The target is a bacterial phosphoglycolate phosphatase, and the binder is a nanobody.

Target sequence: MAITTVIFDLDGTITRPFLDFDVIRAEMGLSADAGPILEAMEHMSAEERIHAEQVLLKHENRAVDESILNDGTRRTLDALRRRGINIGILTRNKRENAQAVAKKHNLAFDAIVDRQDGPAKPDAFGVLRLCEIFAAKPSETLVVGDFLYDLLSAKAANATSVLLKNSEKTQKFAEYADFTITSLDEILHIIDNMDDNTERATDV

Starting nanobody: EVQLVESGGGLVQAGGSLRLFCAASGFIFIYDPMAWLRQAPGKRREWVALIYGETLRLYADSVKDRFTISRDNAKNTVSLQMNSLKPEDTAIYFCARTDSSGNTLWGQGTQVTVSS

The two are predicted to dock like this:
Amino acid sequence: MAITTVIFDLDGTITRPFLDFDVIRAEMGLSADAGPILEAMEHMSAEERIHAEQVLLKHENRAVDESILNDGTRRTLDALRRRGINIGILTRNKRENAQAVAKKHNLAFDAIVDRQDGPAKPDAFGVLRLCEIFAAKPSETLVVGDFLYDLLSAKAANATSVLLKNSEKTQKFAEYADFTITSLDEILHIIDNMDDNTERATDV
Amino acid sequence: EVQLVESGGGLVQAGGSLRLFCAASGFIFIYDPMAWLRQAPGKRREWVALIYGETLRLYADSVKDRFTISRDNAKNTVSLQMNSLKPEDTAIYFCARTDSSGNTLWGQGTQVTVSS
Repeated sequence: MAITTVIFDLDGTITRPFLDFDVIRAEMGLSADAGPILEAMEHMSAEERIHAEQVLLKHENRAVDESILNDGTRRTLDALRRRGINIGILTRNKRENAQAVAKKHNLAFDAIVDRQDGPAKPDAFGVLRLCEIFAAKPSETLVVGDFLYDLLSAKAANATSVLLKNSEKTQKFAEYADFTITSLDEILHIIDNMDDNTERATDV
Repeated sequence: EVQLVESGGGLVQAGGSLRLFCAASGFIFIYDPMAWLRQAPGKRREWVALIYGETLRLYADSVKDRFTISRDNAKNTVSLQMNSLKPEDTAIYFCARTDSSGNTLWGQGTQVTVSS
């Protein structure tokens, strides 16, 4: 199936890993086993939530300010744009931070779905929403990320998952991915192979 | 600390059914993905089914419509109902939990053998 859309996670995928969620949970007063930060925040009292939001804002602002692109980010996005392939961002971060990263690094994203648009990863919502925005089928879509939630959101939407292996921890997610890469520009090879072999790649 | 123990494996004829159980010795947060993976002799371990939160249930294409993952929060267990079993389903089945930091906890595995 020809690929018309690539959806990227922001933190750890477009940019090098920076956020340390164990540290963030601890600063929010959460235990190490409290689970994902956004879901944990939904169960907080109003006072607890105000503090948690301030903690999260501090860490996310620093992540933008100190952001460095992953290897291959710029040339991959440039190549996708030259091919007319839609570039989407699906993030558990906020839209403002995705836009700030794009501004800082002179990048362009065609659409962004953030934590306020609907159910967060690993729900299928964000992938399906971006497919709707781009008038693309999930079967024409790659979802690229460095964490298990990215891969699961792709599977939930019937899109193709690509794991960026940027640490020893992320290697263990390979069992959940359709493809694994170590640099973003490797997705161009994946796209070329899928375009050339669409009828032969289909298994009945 | 928390441990996962699989059970329910065994020998079954092709076309038969089997139910696997994964019991946790302690608390498992429902938003930590719980998965079944399997490893056949000489093959890489592969993902089979996953449950997350209240409603998300995902399956590998090879088992879709034959296997059903479910959770019993009162018993702190996750189960895998396996119907219409085929010889290629023969494997050691592992239960796994991935926390929100990306750390994975594994069970010891339970053998499933499907005879033709």

The site on the target includes a loop from A32 to P36, charged helical residues D22, R25 and E39, and a largely hydrophobic surface formed by P122, L148, Y149, L152 and Y176, along with K155 and E175. Numbering is sequential along each chain, not by an antibody scheme. All structures and changes in binding described here come from computation, not experiment. Each step mutates the incumbent, the best design so far, and every contact runs from a binder residue to a target residue.

## Step 1: L50Y+S101F

L50 in CDR2 rests on target L152, while S101 in CDR3 hydrogen-bonds to D22, R25 and, through its backbone, K169. The pair is predicted to bind far worse. No reliable pose emerges, so neither mutation can be singled out.

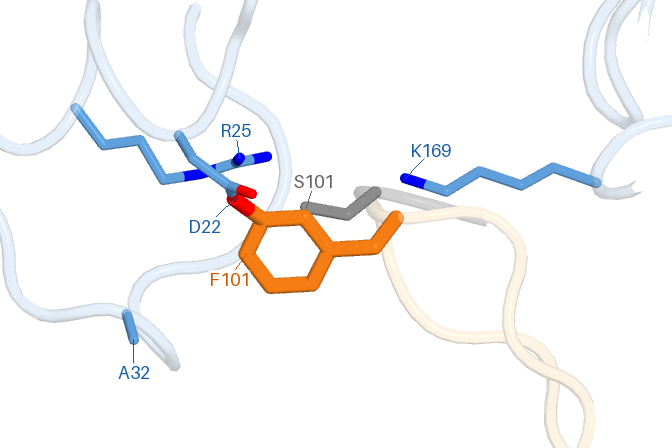
S101F near target D22, R25 and K169, with the old side chain gray, the new one orange and the target blue. In every panel, a dashed line is a polar contact in that particular model; only those that persist from model to model count as bonds in the text.

## Step 2: L58Y+S101F

The same serine replacement accompanies a change at CDR2's L58, which touches target L152, K155 and A156. Predicted affinity is much lower. Y58 loses K155, and F101 merely lies against D22. A phenyl ring probably makes a poor partner for the charged groups that serine bonded.

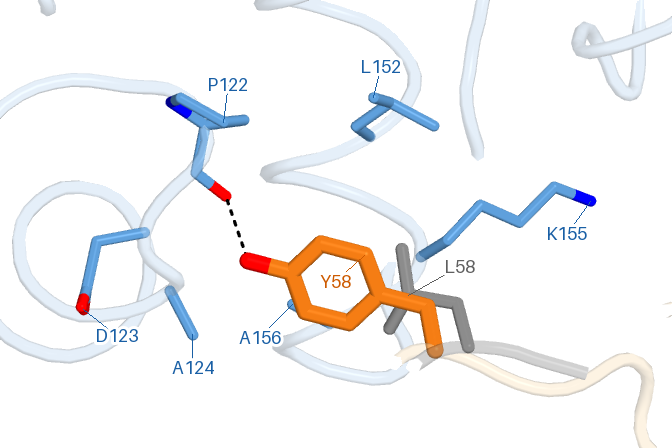
L58Y beside target L152, K155 and A156.

## Step 3: Y52W

Y52 in CDR2 hydrogen-bonds to target E39 and rests on P122. Tryptophan is expected to help, and it enters the incumbent. W52 packs against both residues and hydrogen-bonds to Y149 instead, as does the backbone of binder Y31. The larger indole plausibly spans this surface better while still offering a hydrogen-bond donor.

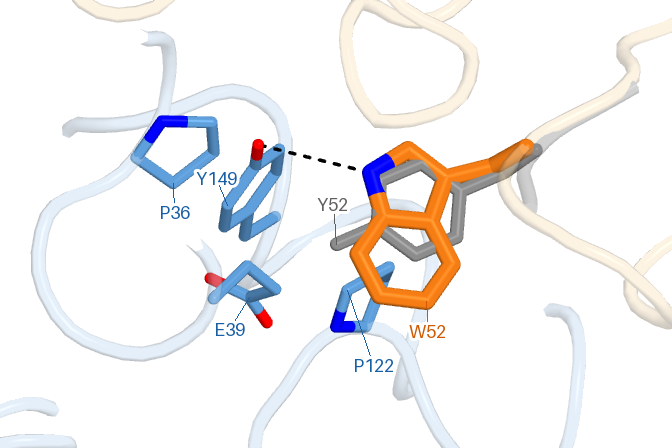
Y52W among target E39, P122 and Y149.

## Step 4: P33V+S100A+S101N

P33 in CDR1 touches target L148, Y149 and L152. In CDR3, S100 lies on G35 and P36 and bonds to R25 and the G35 backbone, while S101 bonds to D22, R25 and K169. The predicted effect is positive, and all three mutations are carried forward.

V33 keeps the two leucines, A100 keeps only its packing, and N101 preserves serine's bonding partners. Binder Y31 and Y59 lose backbone bonds to the target. These contacts do not explain the gain, which belongs to the set as a whole.

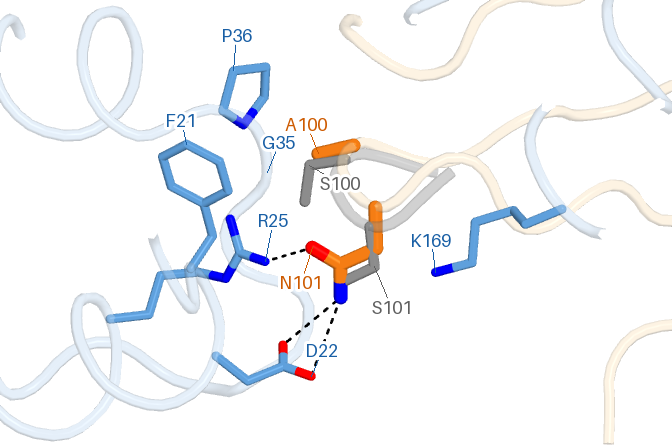
S100A+S101N with target D22, R25, G35, P36 and K169.

## Step 5: F29L+L56I

F29 in CDR1 covers target A34, G35 and P36, and L56 in CDR2 touches P122. Predicted affinity is about the same, so the incumbent stays. L29 shifts to D33 and I56 to D123, suggesting some latitude at both positions.

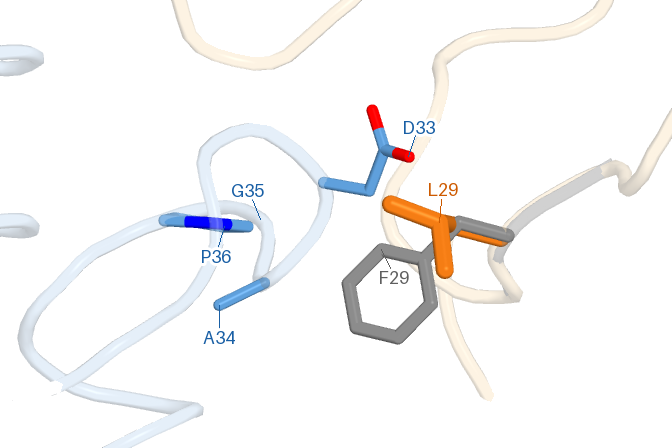
F29L at the target loop from D33 to P36.

## Step 6: Y31D+L50Q+Y59D

Y31 in CDR1 lies against target P36 and E39. In CDR2, L50 touches L152 and Y176, and Y59 grazes K155. Together these mutations are expected to hurt greatly. Without a dependable pose the cause is uncertain, though all three replace large hydrophobic or aromatic surfaces with polar ones.

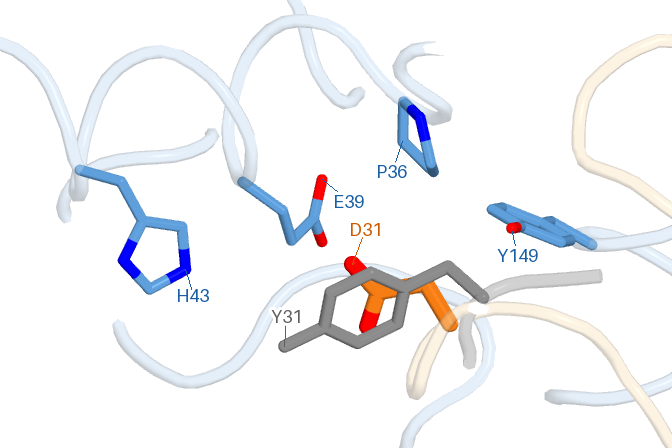
Y31D near target P36, E39 and Y149.

## Step 7: F29R+L50F+G102I

F29 sits on the target loop and L50 on L152 and Y176, while CDR3's G102 scarcely reaches F147, K169 and F173. This variant is predicted to bind worse. R29 forms a salt bridge with D33, F50 adds K155, and I102 settles against the residues glycine skimmed. However, binder D61 loses its salt bridge to K155, and binder L37 leaves E175. The added bulk may displace these framework contacts.

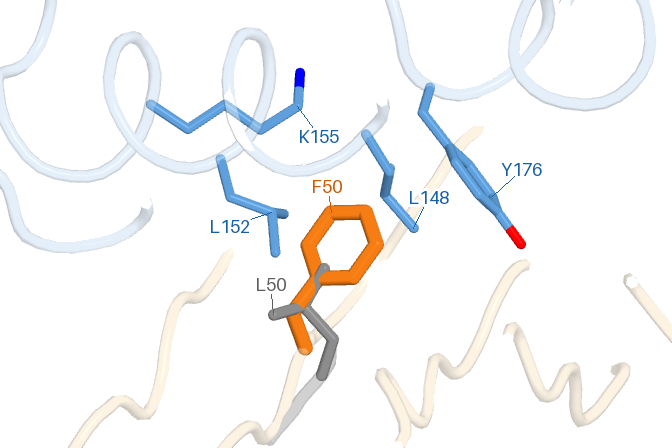
L50F among target L152, K155 and Y176.

## Step 8: F29H+L56I+A96W

F29 again starts on the loop and L56 on target P122, with CDR3's A96 just brushing Y176. The predicted effect is neutral, and the mutations are not kept. H29 bonds to the A34 backbone but leaves P36, I56 adds D123, and W96 reaches E175. New contacts do not necessarily raise predicted affinity.

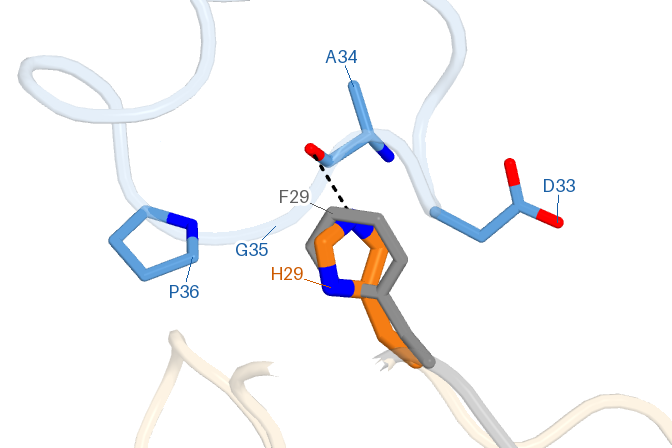
F29H beside target A34, G35 and P36.

## Step 9: V33Y

Binder V33 nestles against target L148 and L152. With tyrosine, predicted affinity is far lower. Y33 adds contact with Y149, but binder W52 loses its bond to that residue, L50 leaves Y176, and F29 leaves P36. The ring is probably too large to fit without disturbing the surrounding interface.

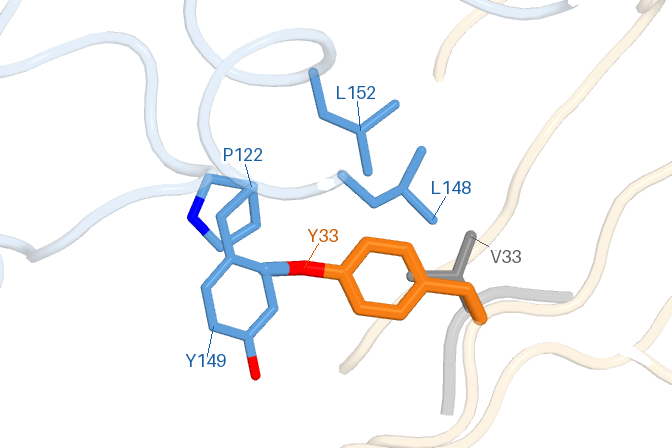
V33Y against target L148, Y149 and L152.

## Step 10: Y31N+W52Y+D99I

Y31 touches target P36 and E39, W52 engages E39, P122 and Y149, and CDR3's D99 only skims F147. The predicted effect is strongly negative. N31 and Y52 both lose E39, Y52 lacks the Y149 bond, and I99 makes only glancing contacts. Reversing step 3 likely accounts for part of the loss.

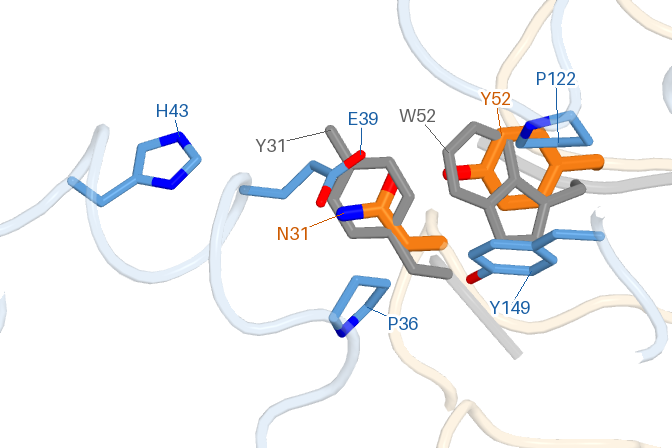
Y31N+W52Y with target P36, E39, P122 and Y149.

## Step 11: A100L

A100 lies against target G35 and P36. Leucine here is expected to hurt badly. It reaches Y149, but binder V33, A35 and D61 lose their respective contacts with target L152, Y176 and K155. A long side chain seems to lever other parts of the nanobody away.

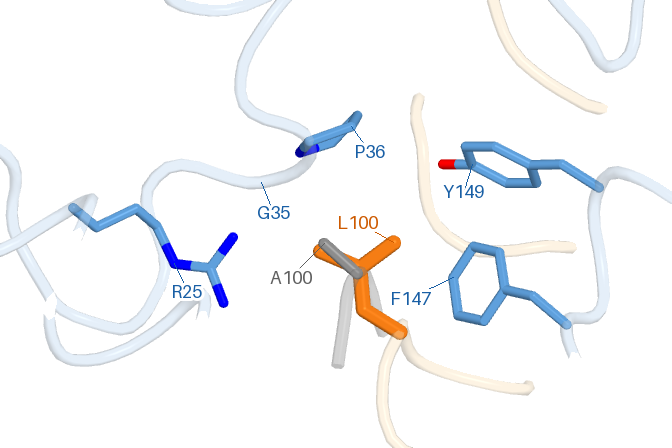
A100L near target G35, P36 and Y149.

## Step 12: Y31D+A100T+N101A

Y31 rests on target P36 and E39, A100 rests on G35 and P36, and the N101 side chain bonds to D22 and R25. The combination is predicted to bind much worse. T100 gains a bond to R25, but A101 keeps only its backbone bond to K169, and D31 loses E39. Charge repulsion from E39 and removal of the amide may both contribute.

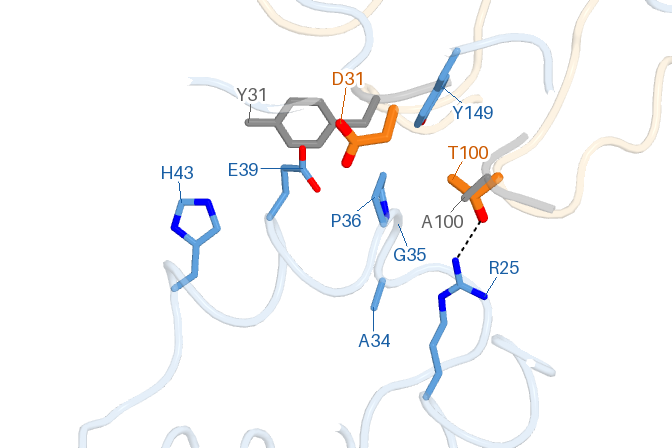
Y31D+A100T with target R25, G35, P36 and E39.

## Step 13: T98I

T98 in CDR3 contacts target L148. Predicted binding is essentially unchanged, and threonine stays. I98 touches the same leucine, which suggests that the hydroxyl is dispensable.

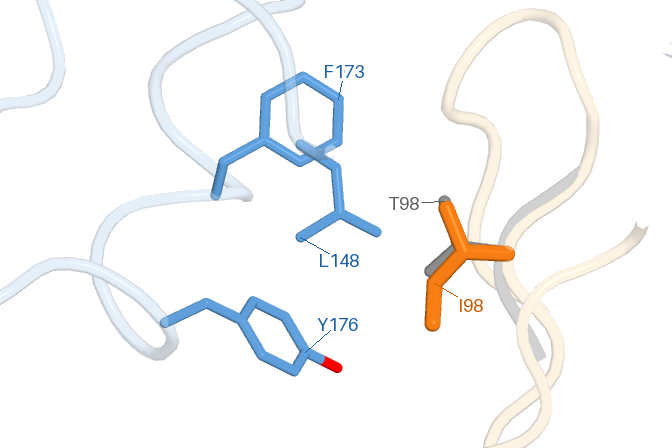
T98I beside target L148, F173 and Y176.

## Step 14: L58Y

L58, which touches target L152, K155 and A156, now changes alone. Predicted affinity is lower. Y58 bonds to the P122 backbone but gives up L152 and K155, apparently a poor exchange. The larger drop in step 2 hints that S101F carries its own cost, although the incumbent there differs.

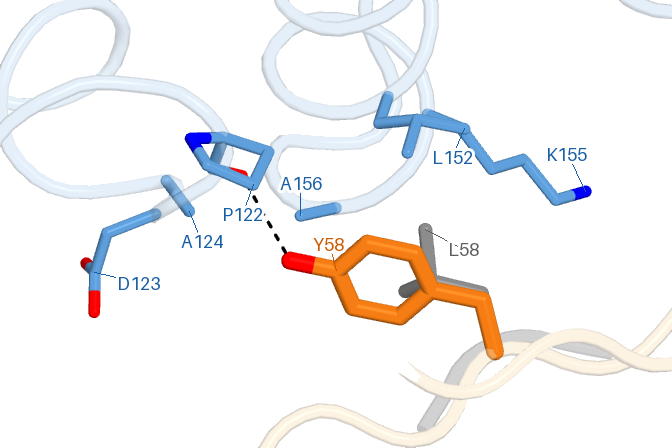
L58Y among target P122, L152, K155 and A156.

## Step 15: F29Y+A100M

F29 and A100 both touch target G35 and P36, and F29 also reaches A34. The predicted effect is sharply negative. Y29 bonds to the A34 backbone and M100 stays on the loop, but binder N101 loses its bonds to D22 and R25. As in step 11, binder V33 leaves L152, making bulk at position 100 the likelier cause.

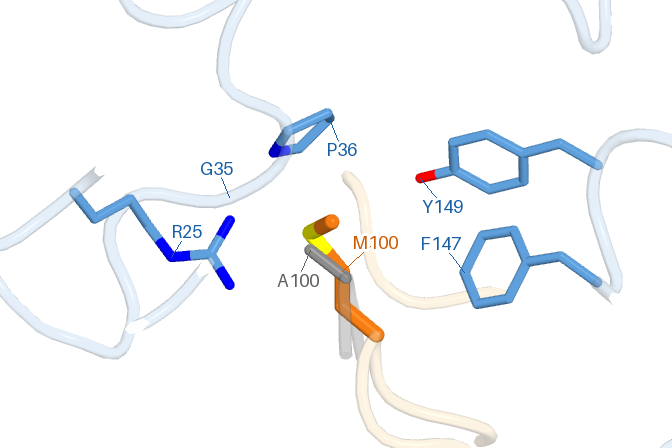
A100M near target R25, G35 and P36.

## Step 16: F29W+D99M+N101H

F29 covers target A34 to P36, D99 hardly meets F147, and N101 bonds to D22, R25 and K169. This set is expected to hurt. W29 extends to E39 and A40, and M99 meets D33, but H101 retains only the backbone bond to K169. The lost polar contacts may outweigh the extra packing.

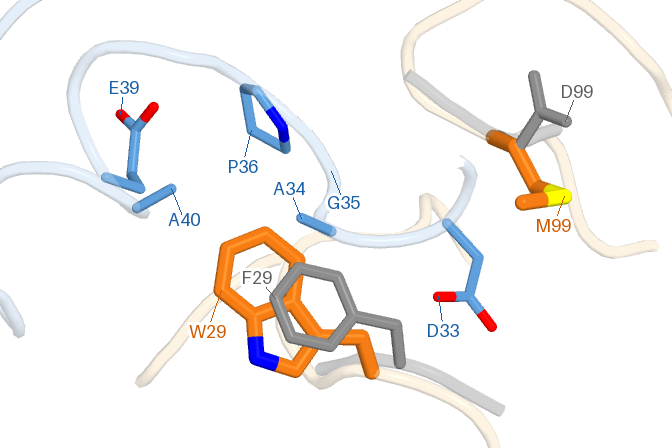
F29W+D99M with target D33, P36, E39 and A40.

## Step 17: F29N+D99M

F29 starts on target A34 to P36, and D99 at the fringe of F147. The pair is predicted to bind better and becomes the incumbent. N29 hydrogen-bonds to the backbone of D33 and A34, while M99 and binder F27 pack against D33. Binder Y31 regains its bond to Y149, though N101 loses its bond to R25. A small amide plausibly suits the loop's exposed backbone, but neither mutation is tested alone.

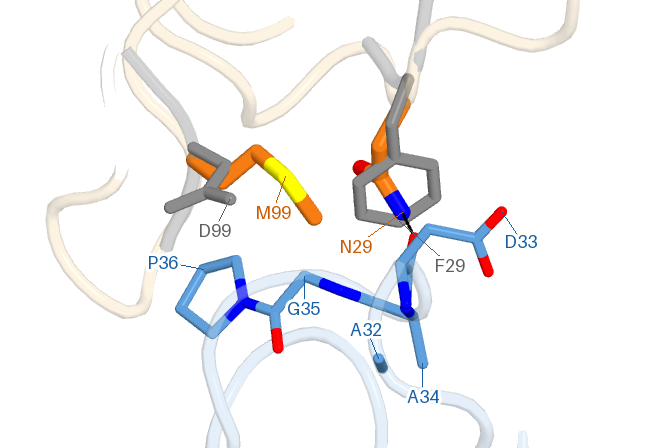
F29N+D99M at the target loop from A32 to P36.

## The resulting design

The best design carries F29N+P33V+Y52W+D99M+S100A+S101N and is predicted to bind far better than the start, with a confidently modelled interface.

Final nanobody: EVQLVESGGGLVQAGGSLRLFCAASGFINIYDVMAWLRQAPGKRREWVALIWGETLRLYADSVKDRFTISRDNAKNTVSLQMNSLKPEDTAIYFCARTMANGNTLWGQGTQVTVSS

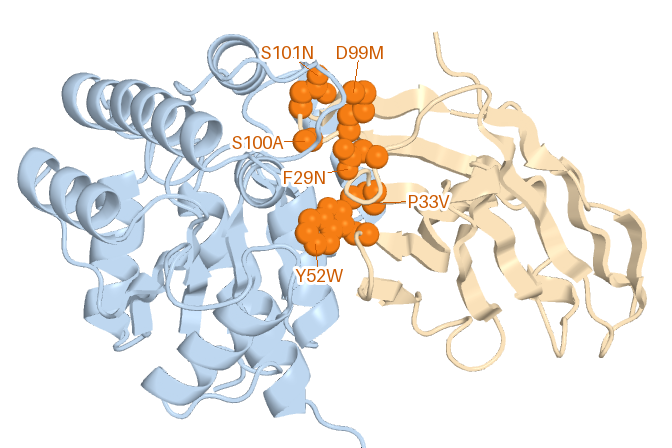
The final complex, with the target pale blue, the binder pale orange and side chains that differ from the start as orange spheres.

Against the target's hydrophobic surface around L148 and L152, the predictions favor aliphatic side chains at binder positions 33, 50 and 58. They favor tryptophan at 52 for E39, P122 and Y149, and retaining tyrosine at 31. In the binder's framework, L37 and W47 rest on Y176, while R45 and D61 form salt bridges with E175 and K155.

Along the target loop, they favor a small residue at binder position 100, and asparagine at 29 together with methionine at 99. Position 101 appears to need a compact polar side chain that can bond to target D22. They disfavor aromatic rings at 33 and 58 and long side chains at 100. On the weaker evidence of combined mutations, they also disfavor replacing Y31 or L50, or removing the side-chain hydrogen bonds at 101.